The target is the TATA-box-binding protein of Nitrosotenuis, or possibly one domain of it, and the binder is a 126-residue nanobody. The site spans a helix, neighbouring strands and their loops. All structures here are computed, and each effect on binding comes from calculation rather than experiment.

Target sequence: MEFVRKITQDDFVIITNRLRTDFNLIFYKSDDPSIMESFKIFTRVKNIKTIYYKNGTLLVRGDAATPEYQHVLDVITSILNPQ

Starting nanobody: QVQLQESGGGLVQAGGSLRLSCAASGSTSSISFMGWYRQAPGKEREFVAGISSAGLTYYADSVKGRFTISRDNAKNTVYLQMNSLKPEDTAVYYCAVRGYVSEDSDDPELGAKLYWGQGTQVTVSS

Folding the sequences together gives this model.
């Protein structure tokens, strides 16, 4: 399952800081020069990959059945749509 | 194998400033994240600020707006500028680094590992 959205770098930093309070974020480097920042969250089922591209695209990939994946999406959407 | 040397701690009055430095040596080419943690007496170690290999900076809410993290890649050194210091900032400050994690790694224990410095004492008097 993939979640994809164009976001500002400021929003990416806010999202990442918020996720760090709930999860252990494991930053890694990729050989893909289009990627600005990437990290994983390990789970017992499937890890959650978060990739922020230099063009402003946020990609979150994980297993839609896992509570951790849904929690990550809930954090992202609450920050992007504060209501 | 990464060795970390912190410096810049000391005694300062409330409202004052300090600048911490952390120099990394050894196998530094794969460092993905550098940061500062602190531990006050009787409390657990807590995240303060971090900077990724991409240069993005992250802060705990309690220090946001007062502390600034920066990095000199040529020296493998990270700095923490601490302004408007409060007595509650009193702690031992530890530099920490995370080594390279393969994009394909699924080992959560390797991914969680941090390398720690010996710490530097910061004391803020009222």
């Amino acid at each position: 399952m993939e979640f994809v959205r164009k976001i500002t770098q400021d929003d990416f930093v806010i999202i990442t800081n918020r996720l760090r309070t709930d999860f252990n974020l494991i930053f890694y480097k990729s050989d893909d020069p289009s990627i600005m920042e990437s990290f994983k969250i390990f789970t017992r089922v499937k890890n959650i990959k978060t990739i922020y591209y230099k063009n402003g695209t946020l990609l979150v990939r994980g297993d839609a059945a896992t509570p951790e994946y849904q929690h990550v999406l809930d954090v992202i959407t609450s920050i992007l749509n504060p209501q | 194998q990464v060795q970390l040397q912190e410096s810049g701690g000391g005694l300062v009055q409330a409202g004052g400033s300090l600048r911490l430095s952390c120099a990394a040596s050894g196998s530094t080419s794969s460092i993905s994240f550098m940061g500062w943690y602190r531990q006050a007496p009787g409390k657990e170690r807590e995240f303060v600020a971090g900077i990724s290999s991409a240069g993005l900076t992250y802060y705990a809410d309690s220090v946001k707006g007062r502390f600034t993290i920066s990095r000199d890649n040529a020296k493998n050194t990270v700095y923490l500028q601490m302004n408007s210091l409060k007595p509650e900032d009193t702690a031992v400050y530890y530099c920490a680094v995370r080594g390279y994690v393969s994009e394909d790694s699924d080992d959560p224990e390797l991914g969680a590992k941090l390398y720690w410095g010996q710490g530097t004492q910061v004391t803020v008097s009222s």

Numbering runs sequentially along each chain, not by an antibody scheme. Initially, the binder's CDR2 lies against the target's helix and Glu37, CDR1 against its Phe27, and CDR3 against its Ile26, Tyr28, Lys40 and Phe42. All mutations are in the binder, and each mutant is compared with the baseline, the best design so far.

## Mutant 1

Ser53→Trp, Leu56→Phe and Asp107→Ile replace residues touching, respectively, target Lys29; Gln9, Phe12 and Glu37; and, marginally, Phe42. The set is predicted to be tolerated, without displacing the baseline. Trp53 still meets target Lys29, and Phe56 adds target Val13, Met36 and Tyr52. Two hydrogen bonds disappear, including binder Tyr58's to target Glu37, perhaps offsetting the added packing.

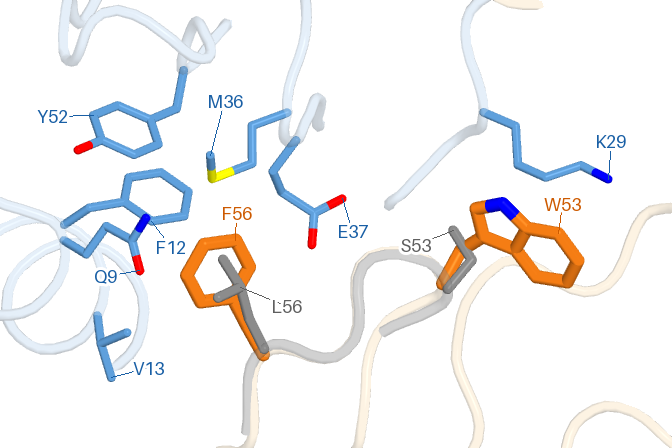
Leu56→Phe and Ser53→Trp near target Phe12, Lys29 and Glu37, with old side chains gray, new ones orange and target residues blue. Only one of the repeated predictions is pictured each time, with dashes for its possible hydrogen bonds; the text goes by what most predictions agree on, which may be fewer bonds.

## Mutant 2

Leu56→Phe now accompanies Ser32→Glu and Ala112→Ser. Ser32 hydrogen-bonds to the backbone of target Phe27, while Ala112 grazes target Asn24 and Ile26. The modelled interaction gets weaker, with no reliable binding geometry. Since Phe56 was accommodated before, suspicion falls on its companions.

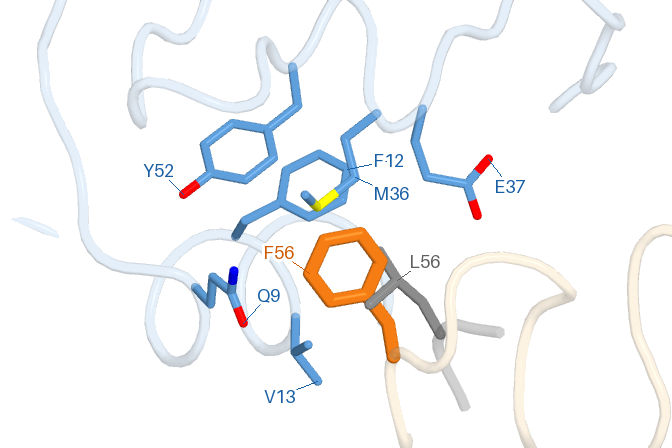
Leu56→Phe near target Phe12, Met36 and Glu37.

## Mutant 3

Ser105→Asp, Pro108→Leu and Lys113→Tyr alter CDR3, where Ser105 makes a backbone hydrogen bond with target Lys40, Pro108 rests on target Phe42, and Lys113 lacks a steady partner. The modelled interaction gets stronger, making this the baseline. Asp105 keeps the bond, Leu108 meets target Ile26, and Tyr113 remains unengaged. Hydrophobic packing and added negative charge near target Lys40 may both help.

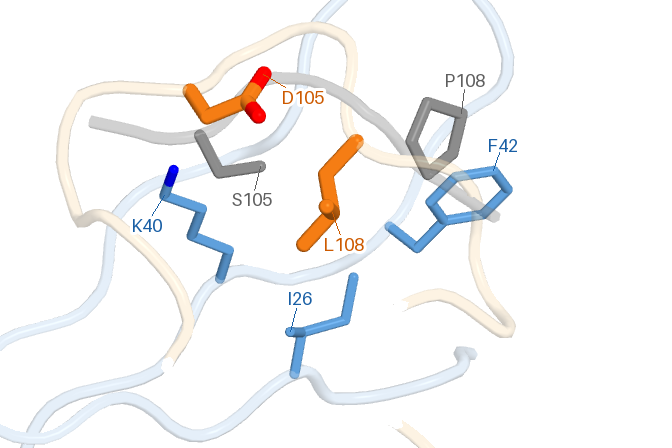
Ser105→Asp and Pro108→Leu beside target Ile26, Lys40 and Phe42.

## Mutant 4

Ile31→Asp and Ser53→Asn change residues beside target Lys29, and Ser52→Arg replaces one that touches target Phe27 and hydrogen-bonds to Glu37. The combination is predicted to be severely damaging and cannot be placed confidently. Arginine could pair with glutamate but may be too long for this space.

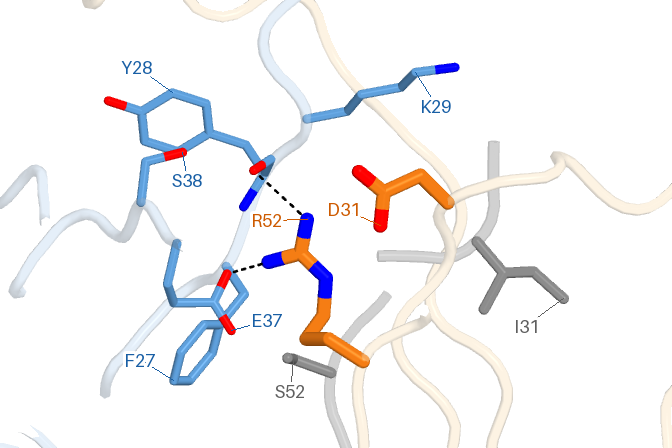
Ser52→Arg and Ile31→Asp near target Phe27, Lys29 and Glu37.

## Mutant 5

Ser53→Asp, Leu56→Asp and Leu110→Ile affect contacts with, in turn, target Lys29; Gln9, Phe12, Met36 and Glu37; and Asn24, Ile26 and Phe42. The modelled interaction gets much weaker, leaving the arrangement uncertain. Asp56 would put negative charge beside target Glu37 and nonpolar side chains, a plausible penalty.

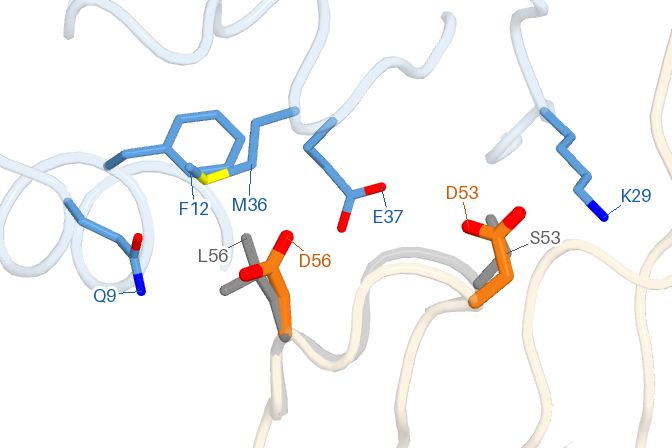
Leu56→Asp and Ser53→Asp, overlaid on the baseline pose, near target Phe12, Lys29 and Glu37.

## Mutant 6

Leu56→Tyr revisits the target's Phe12–Met36 patch, and Thr57→Val changes a residue that brushes target Val13. A far weaker interaction is predicted, without a dependable pose. The tyrosine hydroxyl may be hard to bury, though Val57 could also be responsible.

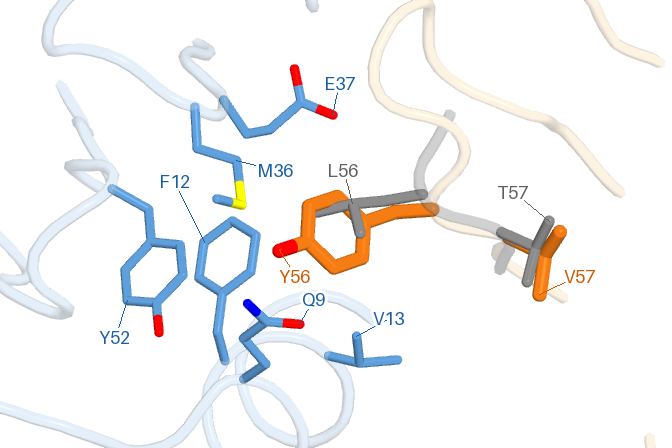
Leu56→Tyr and Thr57→Val near target Phe12, Val13 and Met36.

## Mutant 7

Leu56→Val joins Tyr58→Trp and Ser102→Glu. Tyr58 lies against target Val13, Thr16, Asn17 and Phe27 and hydrogen-bonds to Glu37; Ser102 has a backbone hydrogen bond with target Lys40. These mutations are predicted to be highly damaging, and no convincing complex emerges. Tryptophan may crowd the tyrosine's niche while lacking its hydroxyl.

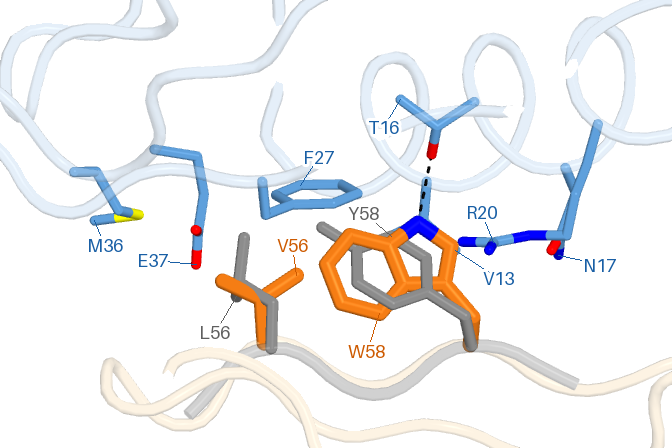
Tyr58→Trp and Leu56→Val near target Val13, Thr16, Phe27 and Glu37.

## Mutant 8

Phe33→Val, Tyr58→His and Leu110→Val shrink residues resting on target Phe27, the helix and the Ile26–Phe42 patch, respectively. The modelled interaction weakens sharply and its geometry becomes unreliable. Reduced packing at several places is a likely cause.

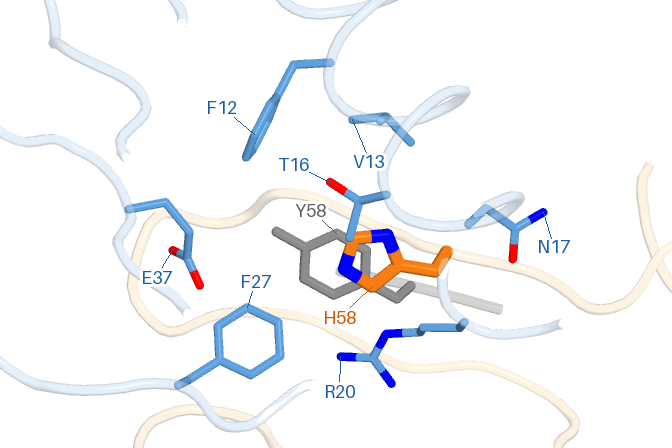
Tyr58→His near target Thr16, Phe27 and Glu37.

## Mutant 9

Ser29→Leu and Ser102→Ile replace serines with backbone hydrogen bonds to target Lys29 and Lys40, respectively, while Asp104→Pro alters a residue grazing that Lys40. The prediction is strongly damaging, with no trustworthy pose. Bulky isoleucine and rigid proline may restrict the shapes available to CDR3.

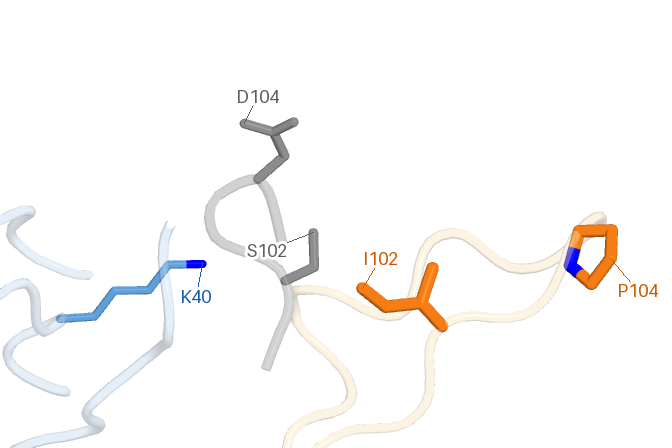
Ser102→Ile and Asp104→Pro, overlaid on the baseline pose, beside target Lys40.

## Mutant 10

Tyr58→Phe removes the hydroxyl bonded to target Glu37, and Glu103→Asn changes a residue contacting target Tyr28 and Lys40. The modelled interaction gets weaker. Phe58 keeps the packing without the hydrogen bond, and Asn103 only skims target Asp31. Binder Asp105 gains a salt bridge to target Lys49, apparently too little to offset the losses.

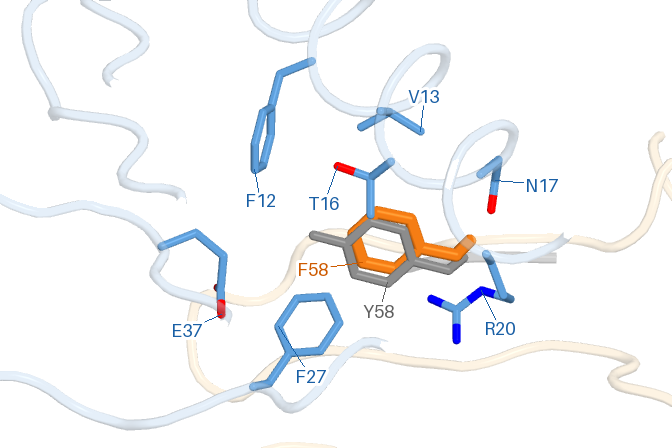
Tyr58→Phe near target Thr16, Phe27 and Glu37.

## Mutant 11

Ser102→Gly alters a backbone partner of target Lys40, and Glu109→Arg replaces a residue at the edge of target Phe42. The pair is predicted to be advantageous and joins the baseline. Gly102 has no steady contact, but Arg109 lies against target Phe42, and binder Tyr100 takes over target Tyr28 from Val101 and Glu103. Glycine may let the loop resettle, while arginine suits an aromatic face.

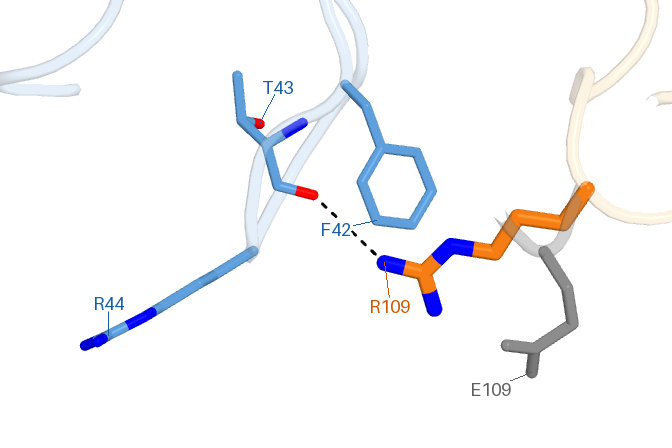
Glu109→Arg beside target Phe42, Thr43 and Arg44.

## Mutant 12

Tyr58→Phe, at the Glu37 contact on the target, is paired with Arg98→Tyr. Arg98 hydrogen-bonds to target Asn24 and touches Ile26. The modelled interaction gets far weaker. Tyr98 bonds to the backbone of target Leu25 and meets Ile26 and Phe27, while Phe58 loses both target Glu37 and Phe27. The missing hydroxyl is again suspect, and the new ring may disturb neighbouring packing.

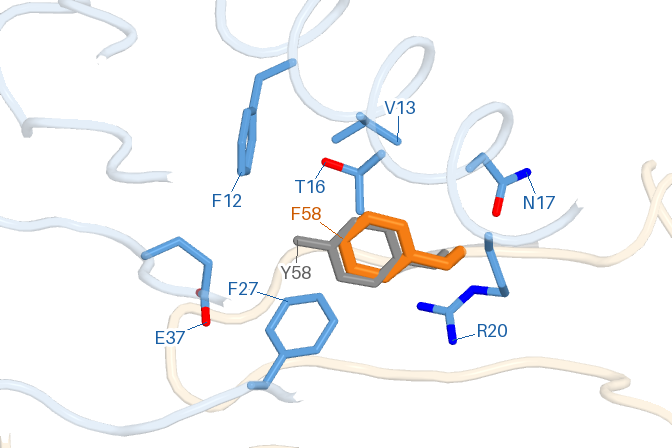
Tyr58→Phe near target Val13, Phe27 and Glu37.

## Mutant 13

Phe33→Leu, Tyr59→Ala and Tyr100→Gly remove rings from residues touching target Phe27, Asn17 (lightly) and Tyr28, respectively. Together they are predicted to be very damaging, leaving no credible pose. Lost aromatic packing against the target's adjacent rings probably contributes.

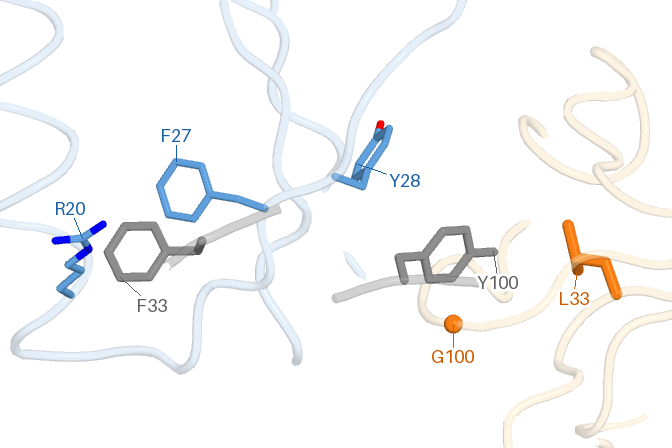
Tyr100→Gly and Phe33→Leu near target Phe27 and Tyr28.

## Mutant 14

Gly99→Leu and Leu114→Lys change residues without steady partners, while Leu108→Pro replaces one resting on target Ile26 and Lys40. Predicted binding falls steeply. Leu99 and Pro108 merely brush target Phe27 and Phe42, respectively, and Lys114 stays unengaged. CDR1 loses three hydrogen bonds, suggesting that the altered CDR3 shifts the binder's seating.

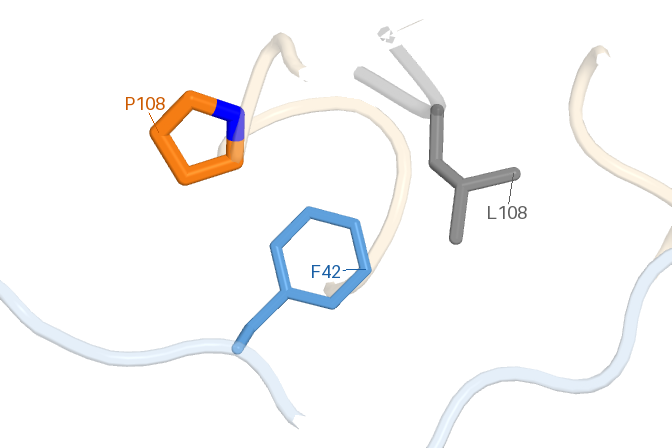
Leu108→Pro beside target Phe42, with the old binder overlaid on the new pose.

## Mutant 15

Phe33→Ser and Arg109→Glu replace side chains lying on target Phe27 and Phe42, respectively. The modelled interaction gets much weaker, with no well-defined placement. Both target rings probably lose cover, although neither mutation is tested alone.

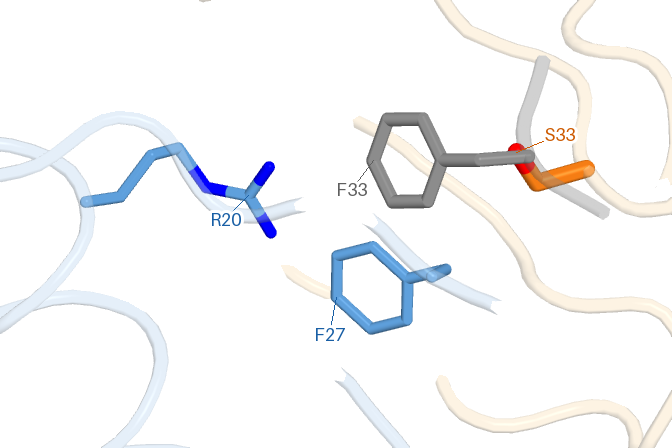
Phe33→Ser near target Arg20 and Phe27.

## Mutant 16

Leu56→Ile, Arg98→Ser and Leu108→Glu replace residues touching, in turn, the target's Phe12–Met36 patch; Asn24 and Ile26; and Ile26 and Lys40. The set is predicted to be advantageous and becomes the baseline. Ile56 retains target Met36 and Glu37, while Ser98 and Glu108 make only glancing contact. These contacts do not explain the gain, which may be indirect: binder Tyr100 now reaches target Lys40, Ala112 meets target Phe42, and Tyr59 gains a backbone hydrogen bond with target Asn17.

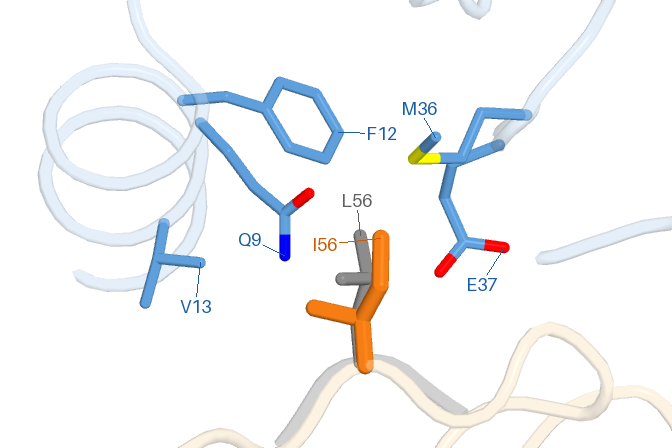
Leu56→Ile near target Phe12, Met36 and Glu37.

## What the predictions favor

Mutant 16 is the best design overall, with a confidently modelled interface predicted to be far stronger than the starting one. It carries Leu56→Ile, Arg98→Ser, Ser102→Gly, Ser105→Asp, Pro108→Glu, Glu109→Arg and Lys113→Tyr.

Final nanobody: QVQLQESGGGLVQAGGSLRLSCAASGSTSSISFMGWYRQAPGKEREFVAGISSAGITYYADSVKGRFTISRDNAKNTVYLQMNSLKPEDTAVYYCAVSGYVGEDDDDERLGAYLYWGQGTQVTVSS

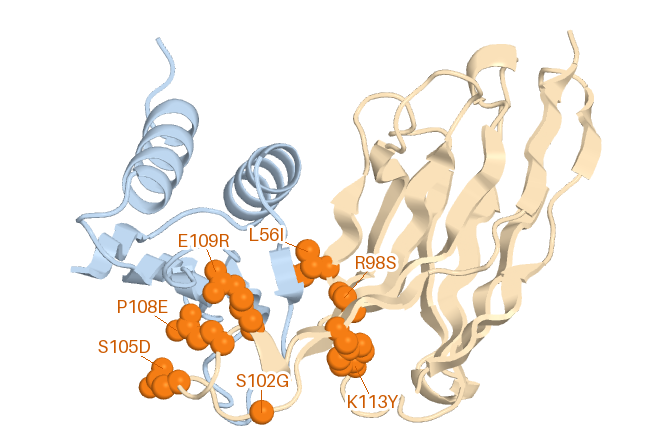
The final complex, with the target pale blue, the binder pale orange and side chains differing from the start as orange spheres.

Because mutations came in groups, individual preferences remain inferences. The predictions favor binder Tyr58 against the target helix, with its hydroxyl and that of binder Ser52 bonded to target Glu37. They favor aromatic cover for the target's rings, with binder Phe33 on Phe27 and Tyr100 on Tyr28 and Phe42. Binder position 56 suits a hydrophobic residue such as leucine or isoleucine beside target Met36. In CDR3, the preferred combination includes small residues at 98 and 102, Arg109 on target Phe42, and Asp104 forming a salt bridge with target Lys49.

The predictions argue against replacing binder Tyr58, shrinking Phe33, placing bulk at 52 or 102, or putting an acidic residue at 56 next to the target's Glu37.